Reading side-chain swaps in a nanobody against a DUF7718 protein

The target is a DUF7718 domain-containing protein from Halobacteria. Its sequence: MERFDSSDLGDYRGDTYLLVGFVEPDPHEYDEFDPAEDAVNYGWTLVQKAESPLDENVEIARMDTRHGQPHLDKEYLPRGTNEERKIFLEDGYSFERMRDYLLENWQKFADLHIHYNE

The binder is a 121-residue nanobody. Its starting sequence: QVQLVESGGGLVQAGGSLRLSCAASGFTGKLLAVYWYRQAPGKEREWVAAIGMFSGATRYADSVKGRFTISRDNAKNTVYLQMNSLKPEDTAVYYCNVFILDGPRDYNYYWGQGTQVTVSA

In silico complex, binder last:
């Protein structure tokens, strides 16, 4: 998926966070791309920014429509935890609704990430 | 009922040390993370330090890095803030803020009553 939108969420308890929106097909091939009308797949990723430009940013939560059904991926969970990483969402869960959910909950996800990860 | 007990505040001279404690009880789930905040008179409450209770990961505000150390005792659900090389600008009420899983999916935040730290010149 191609980057379509982003929001700088700012600093929170020692780290900096972004919310990044992605779509399919490539929106750069359009004069004006509307996710509701034109997107085949879409999603948002909540990201903790790396301190160094040499390091990769860390995904902590993602919502997207790939694999045929909207879902939330709890990337803040370590591998092998006995907790469900993927939560399936209702069909038709919109691009804007995914953004709004992550905007409402991002600090909780950031706090869960610190709890679980170094 | 979740209860927080903060202690260890007091009056010290500049260059001195104090150790704050935050003990959490009255819940059946897990203490997930603990944060220290402080509030000086006439200023907004500011974040100071964080610790994840599972990971042990720590974070510090730039103003306290190298002087303050946050640590945990998971068996006691207690977090400590060791404050060394104290400066008059560290004078504030210090609050613990705890992140608790207190039910199957019941994620909640709780604030302590605060403990006064006063650093004299």
């Amino acid at each position: 998926m191609e980057r379509f939108d982003s929001s700088d969420l700012g600093d929170y308890r020692g780290d900096t966070y972004l919310l990044v929106g992605f779509v399919e097909p490539d929106p750069h091939e359009y004069d004006e791309f509307d996710p509701a009308e034109d997107a085949v797949n879409y999603g948002w990723t909540l990201v903790q920014k790396a301190e160094s430009p040499l390091d990769e940013n860390v995904e902590i939560a993602r919502m997207d429509t790939r694999h045929g059904q909207p879902h939330l991926d709890k990337e803040y969970l370590p591998r092998g935890t006995n907790e469900e990483r993927k939560i399936f969402l209702e069909d038709g869960y919109s691009f804007e609704r995914m953004r709004d959910y992550l905007l409402e909950n991002w600090q909780k996800f950031a706090d869960l990430h610190i709890h679980y990860n170094e | 009922q979740v209860q927080l007990v903060e202690s260890g505040g007091g009056l010290v001279q500049a260059g001195g040390s104090l150790r704050l404690s935050c003990a959490a009880s009255g819940f059946t789930g897990k203490l997930l993370a603990v944060y220290w905040y402080r509030q000086a008179p006439g200023k907004e409450r500011e974040w100071v330090a964080a610790i994840g209770m599972f990971s042990g990961a720590t974070r510090y505000a730039d103003s306290v890095k190298g002087r303050f150390t946050i640590s945990r005792d998971n068996a006691k659900n207690t977090v400590y803030l060791q404050m060394n090389s104290l400066k008059p600008e560290d004078t504030a009420v210090y609050y613990c803020n705890v992140f608790i899983l207190d039910g199957p999916r019941d994620y909640n935040y709780y604030w302590g009553q605060g403990t006064q730290v006063t650093v004299s010149a």

The site centres on a target helix carrying Lys108, Asp111, Leu112, Ile114, His115 and Tyr116, with Arg13 and Asp15 alongside, so charged and nonpolar groups lie side by side. Every structure and binding outcome here is computed, with no measurement behind it.

Each mutant is compared with the template, the best design so far. Swaps are always in the binder, and numbering runs sequentially along each chain, following no antibody scheme.

The first mutant combines F54Q and F99R. Phe54 in CDR2 rests on the target's His115 and Tyr116, and Phe99 in CDR3 on its Asp111 and Leu112. Judge this mutant: does binding drop?

Prediction: Yes, it drops sharply, and no reliable bound arrangement emerges. Two aromatic contacts give way to polar side chains at once, so neither swap can be singled out.

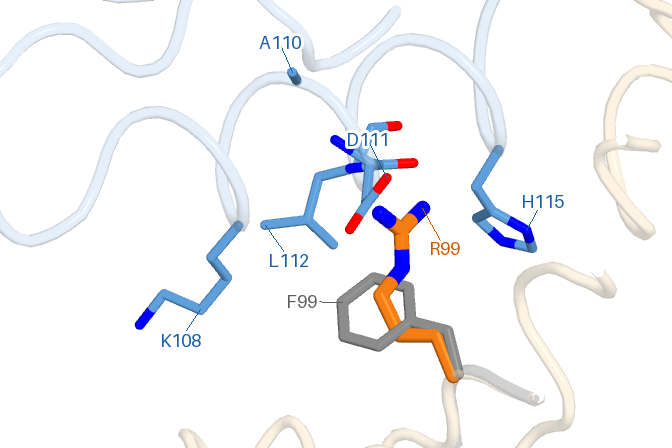
F99R laid onto the template's pose near target Asp111 and Leu112, with the old side chain gray, the new one orange and target residues blue. Dashes in these pictures mark polar contacts in a single prediction; the text goes by what most predictions agree on, which may be fewer bonds.

Leu32 in CDR1 lies against target His115 and hydrogen-bonds to it through the backbone, while Tyr109 in CDR3 hydrogen-bonds to target Asp111. Is binding preserved, improved or reduced following L32K with Y109L?

Prediction: Greatly reduced, with no settled pose. Leucine cannot replace tyrosine's hydrogen bond, and lysine brings charge to a packing position. Either could be responsible.

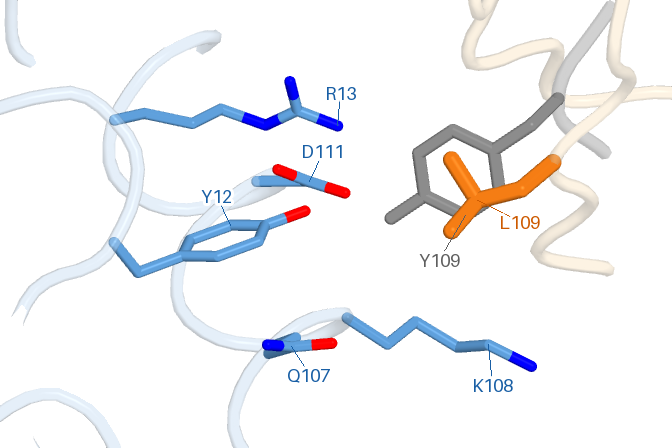
Y109L, with target Arg13, Lys108 and Asp111.

Met53 in CDR2 only grazes target His115, while Tyr107 in CDR3 leans on target Lys108 and Leu112. Would you expect M53T with Y107F to loosen the binder's hold?

Prediction: Yes, it loosens badly, and the binder's placement becomes uncertain. The old contacts do not explain so large a loss from this mild-looking pair.

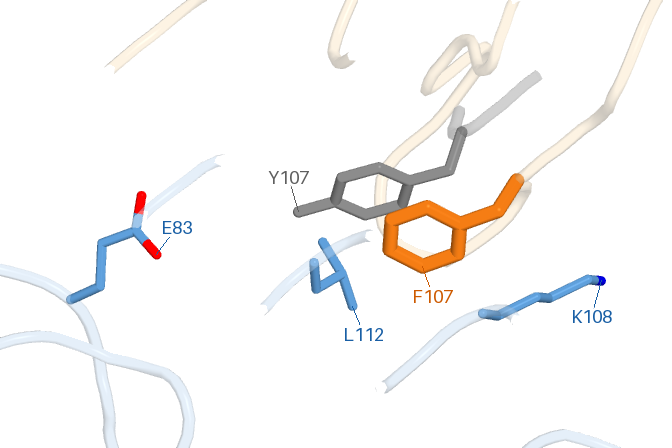
Y107F, with target Glu83, Lys108 and Leu112.

Tyr35 in CDR1 packs against the target's Arg13 and Asp111 and hydrogen-bonds to both. Judge Y35D: does binding drop?

Prediction: Yes, steeply, leaving no dependable pose. Aspartate is probably too short to bridge the two residues, and it brings a negative charge toward Asp111.

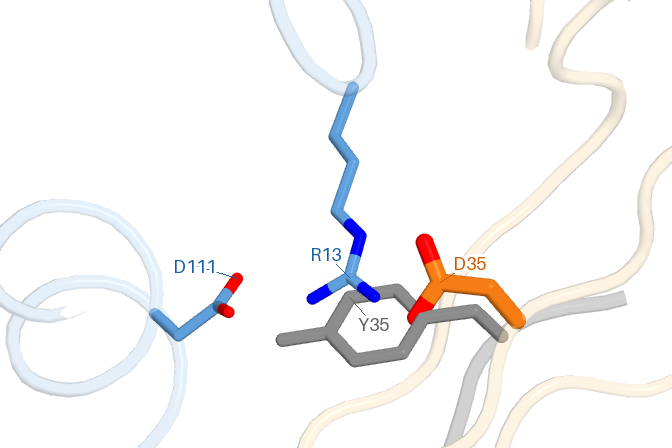
Y35D, with target Arg13 and Asp111.

Leu101 in CDR3 has no consistent contact with the target. Is binding preserved, improved or reduced following L101E?

Prediction: Preserved, and the template stays as it is. Glu101 sits near the like-charged target Glu83. Elsewhere, binder Arg105 approaches target Lys74, also a like charge, and binder Arg59 leaves target Ile114. Position 101 seems peripheral enough to tolerate a charge.

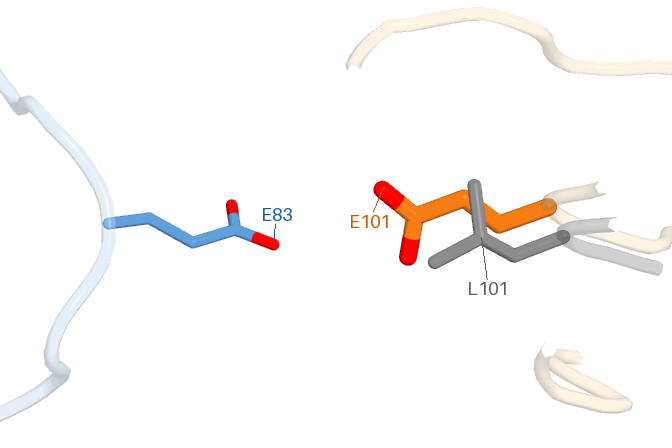
L101E, with target Glu83.

Leu31 in CDR1 makes only glancing contact with target His115. Would you expect L31T to loosen the hold?

Prediction: Yes, severely, and no convincing complex forms. Direct contacts do not account for this, though the leucine may help shape CDR1 and position its neighbour Leu32.

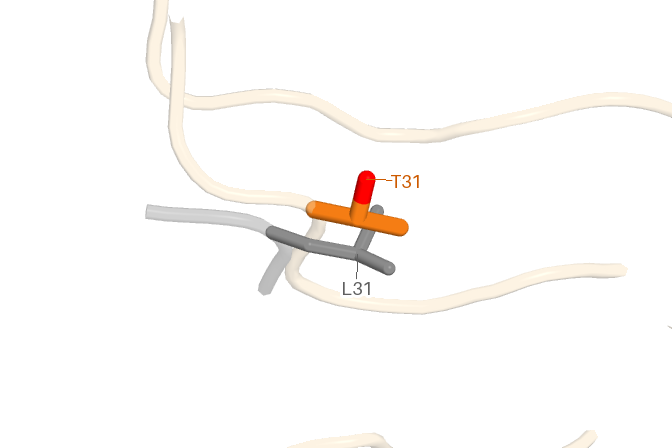
L31T, with no target residue close enough to be drawn.

The next mutant pairs Y35W with R59S. Tyr35 bridges target Arg13 and Asp111, while Arg59 in CDR2 forms a salt bridge with target Asp15 and touches Ile114. Judge the pair: does binding drop?

Prediction: Yes, it drops far, and the pose is unresolved. Tryptophan may fit poorly in tyrosine's space, and serine cannot form the salt bridge, but their shares are unknown.

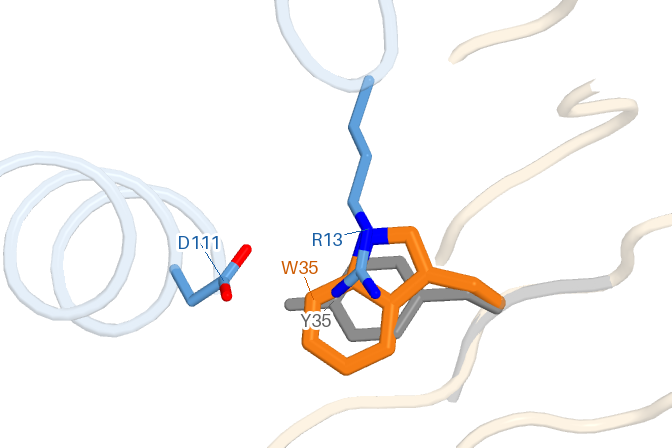
Y35W laid onto the template's pose, with target Arg13 and Asp111.

Phe99 covers Asp111 and Leu112 on the target helix. Is binding preserved, improved or reduced following F99E alone?

Prediction: Heavily reduced, with no trustworthy pose. Glutamate would remove the ring from Leu112 and put an acid beside Asp111. The earlier pair containing F99R also loses, which is consistent with a need for an uncharged packing surface here.

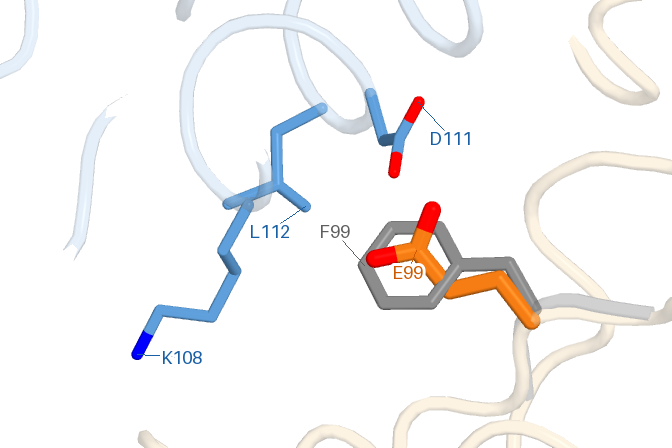
F99E laid onto the template's pose, with target Lys108, Asp111 and Leu112.

Now Y35D comes with G52Q. Tyr35 bonds to target Arg13 and Asp111, and Gly52 in CDR2 just brushes target Ile114 and His115. Would you expect this pair to loosen the hold?

Prediction: Yes, greatly, and the binder finds no clear seat. Y35D is enough for such a loss by itself, so this says little about glutamine at 52.

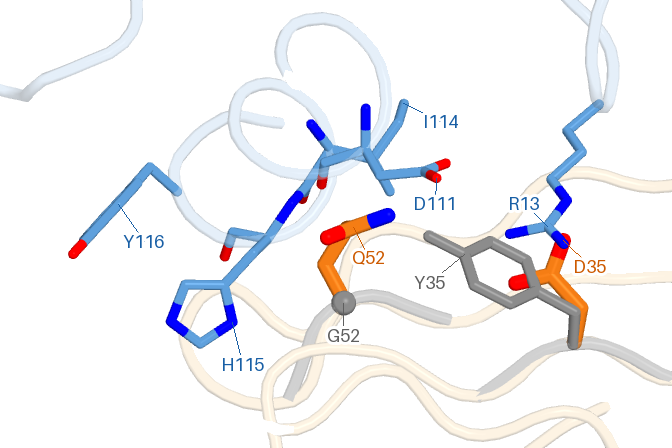
Y35D and G52Q laid onto the template's pose, with target Arg13, Asp111, Ile114 and His115.

F54G removes the ring that rests on target His115 and Tyr116, and L101E changes a residue with no steady partner. Judge the two together: does binding drop?

Prediction: No, it climbs, and both swaps enter the template. The Gly54 backbone hydrogen-bonds to His115, while Glu101 makes no lasting contact. Since L101E alone changes little, F54G is the likelier cause, perhaps because glycine lets the loop turn its backbone toward the histidine.

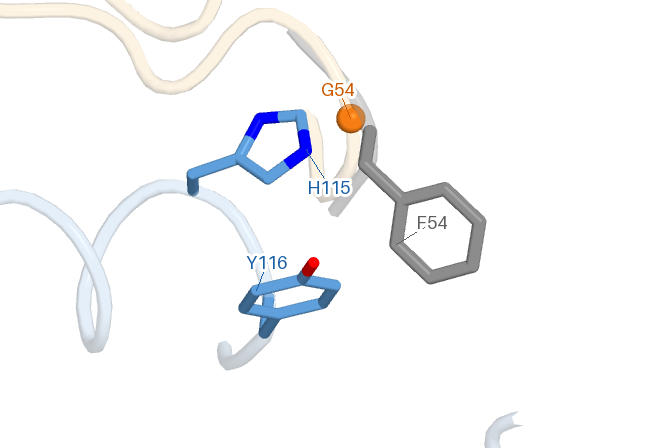
F54G, with target His115 and Tyr116.

In this template, Leu32 still meets target His115 with both side chain and backbone. Is binding preserved, improved or reduced following L32W?

Prediction: Much reduced, without a well-defined pose. The large indole ring probably crowds the helix, which could also disturb the backbone hydrogen bond.

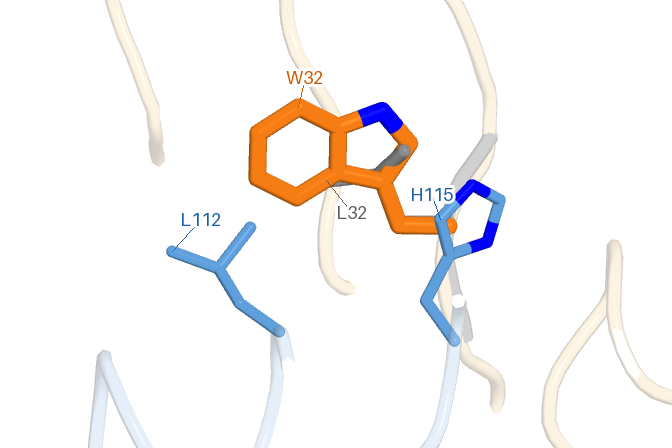
L32W laid onto the template's pose, with target Leu112 and His115.

L32V shortens that same side chain beside target His115, and Y109N replaces the tyrosine bonded to target Asp111. Would you expect the pair to loosen the hold?

Prediction: Yes, by a wide margin, and the complex is poorly defined. Both new side chains may fall short of their partners, although neither swap is tested alone.

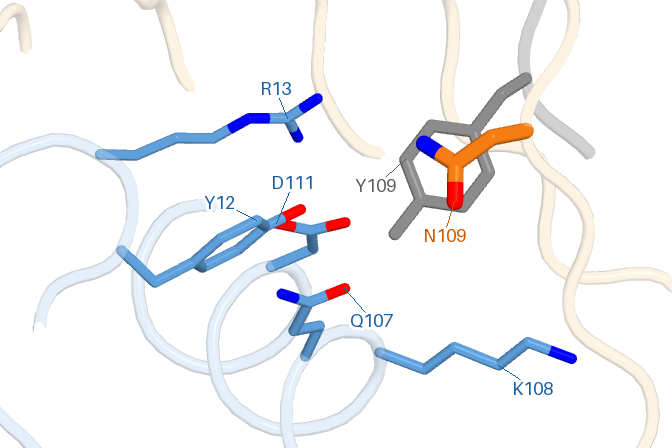
Y109N, with target Arg13, Lys108 and Asp111.

Gly52, having no side chain, scarcely reaches target Ile114 and His115. Judge G52Y: does binding drop?

Prediction: No, it climbs a long way, and G52Y joins the template. Tyr52 hydrogen-bonds to target Asp111 and packs against Asp111, Ile114 and His115. The ring appears to fill vacant space along the helix while its hydroxyl satisfies the acid.

The surroundings adjust too. Binder Arg59 gains a salt bridge to target Glu118, binder Ser55 trades its contacts with target Asn117 for packing on Glu118, and binder Tyr107 gains a backbone hydrogen bond to target Lys108. Binder Tyr35 gives up its hydrogen bond to target Arg13.

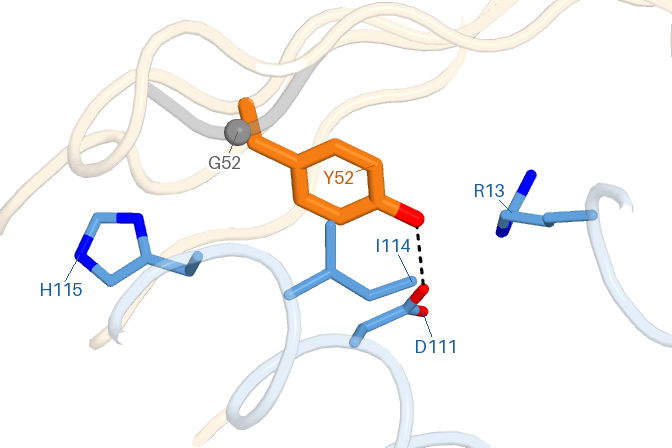
G52Y, with target Asp111, Ile114 and His115.

Tyr109 now lies against target Lys108 and hydrogen-bonds to Asp111. Is binding preserved, improved or reduced following Y109F, which removes only the hydroxyl?

Prediction: Sharply reduced. Phe109 merely skims target Arg13 and Asp111, and binder Tyr107 loses its backbone bond to Lys108. A hydroxyl held at the end of a ring seems to anchor this part of CDR3. The leucine and asparagine in the earlier pairs could not supply that either.

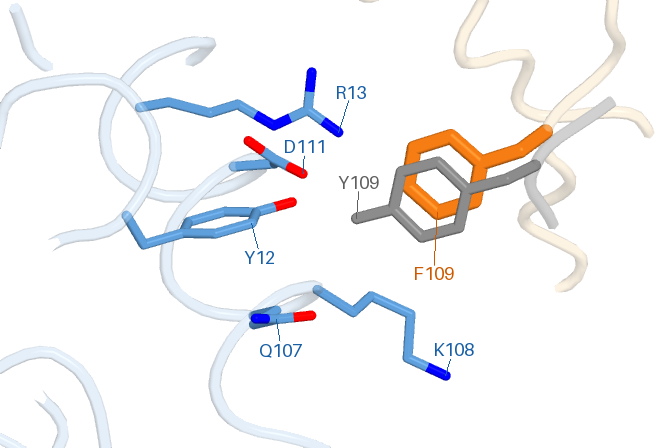
Y109F, with target Arg13, Lys108 and Asp111.

Ser55 in CDR2 hydrogen-bonds to the target backbone at Ile114 and His115 and touches Glu118. Arg105 in CDR3 rests on target Ile87. Would you expect S55N with R105I to loosen the hold?

Prediction: Yes, it loosens. Both positions keep their packing, but Asn55 makes neither hydrogen bond. New contacts from binder Arg59 to target Arg13 and Ile114, and from binder Pro104 to target Lys74, do not make up the difference. The lost bonds are a plausible cause, though R105I may contribute.

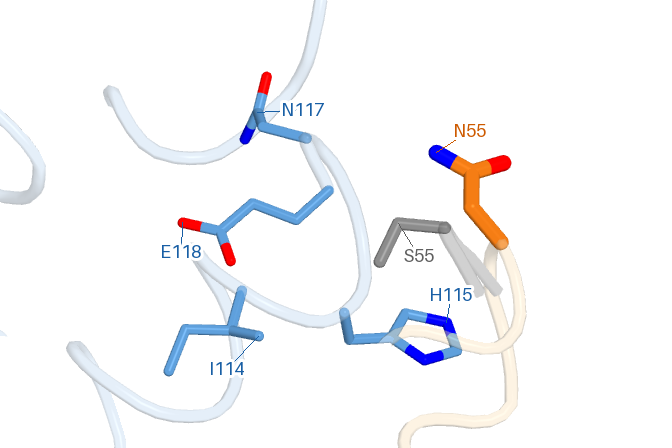
S55N, with target Ile114, His115 and Glu118.

Tyr107 hydrogen-bonds to target Glu83, packs against Leu112 and bonds to Lys108 through its own backbone. Judge Y107N: does binding drop?

Prediction: Yes, it drops. Asn107 keeps only the backbone bond, although binder Arg59 again picks up target Arg13 and Ile114. Asparagine probably lacks both the reach for Glu83 and the surface for Leu112.

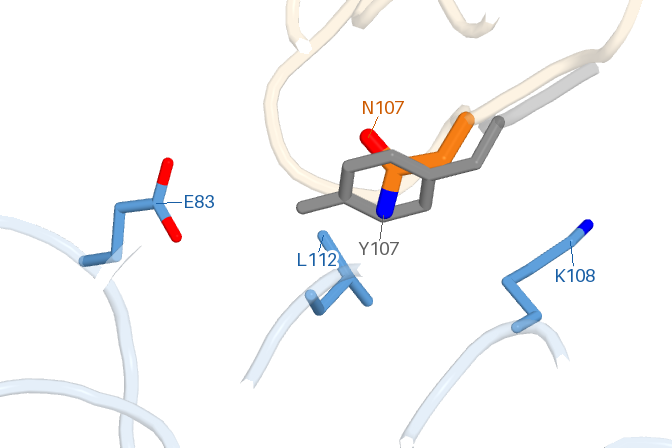
Y107N, with target Glu83, Lys108 and Leu112.

Arg105 lays its long side chain against target Ile87. Is binding preserved, improved or reduced following R105G?

Prediction: Improved, and R105G is carried into the template. Gly105 only grazes target Glu83, but binder Tyr107 now packs against that residue. Binder Ala57 and Tyr109 lose their packing on target Glu118 and Lys108, respectively. Glycine may let CDR3 settle more comfortably, or it may help to remove a positive charge from the vicinity of target Lys74.

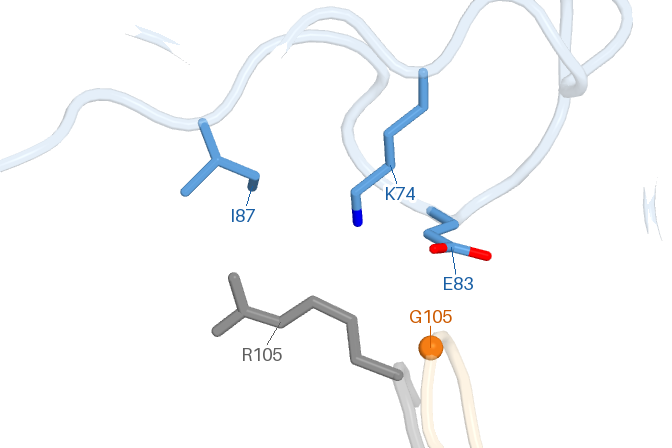
R105G, with target Lys74, Glu83 and Ile87.

Tyr107 now packs against target Glu83, Lys108 and Leu112 and retains both its hydrogen bonds. Would you expect Y107M to loosen the hold?

Prediction: Yes, it loosens greatly. Met107 keeps the Leu112 contact and the backbone bond, but loses Glu83 and the packing on Lys108. Nonpolar bulk alone appears insufficient. A preference for ring and hydroxyl together would also fit Y107N and the pair containing Y107F.

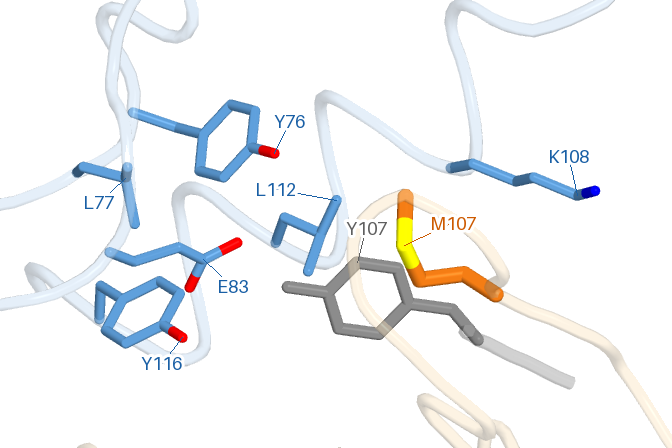
Y107M, with target Glu83, Lys108 and Leu112.

The best design overall carries G52Y, F54G, L101E and R105G. It is predicted to bind far better than the start, with a confidently modelled interface. Its sequence: QVQLVESGGGLVQAGGSLRLSCAASGFTGKLLAVYWYRQAPGKEREWVAAIYMGSGATRYADSVKGRFTISRDNAKNTVYLQMNSLKPEDTAVYYCNVFIEDGPGDYNYYWGQGTQVTVSA

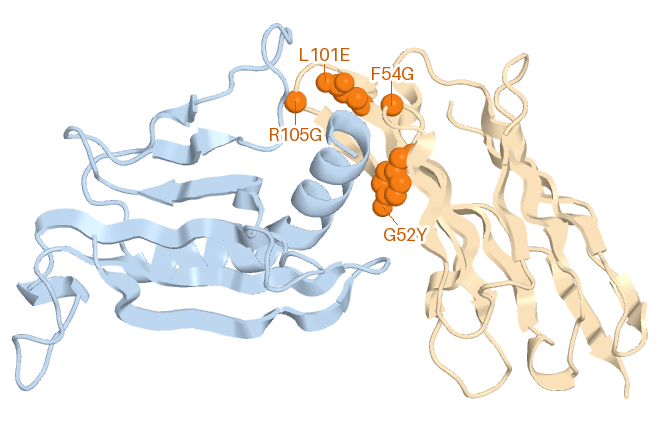
The whole final complex, with the target pale blue, the binder pale orange and the side chains that differ from the start as orange spheres.

Against this target, the predictions favor a cluster of binder tyrosines at 35, 52 and 109, each hydrogen-bonded to target Asp111. Tyr52 also covers target Ile114 and His115. Further aromatic packing comes from binder Phe99 and Tyr107 on target Lys108 and Leu112, with Tyr107 reaching on to target Glu83.

Around target His115, they favor a medium-sized leucine at binder position 32 and small residues, Gly54 and Ser55, that allow backbone hydrogen bonds. Binder Arg59 pairs with target Asp15 and Glu118, and the framework's Tyr37 and Trp47, never varied here, meet target Arg13. At the edge, binder position 101 accepts leucine or glutamate, and 105 does better with glycine than arginine.

The predictions argue against acids at binder positions 35 and 99, tryptophan at 32, threonine in place of the seemingly idle Leu31, and giving up either Tyr107 or Tyr109, even where the replacement looks conservative.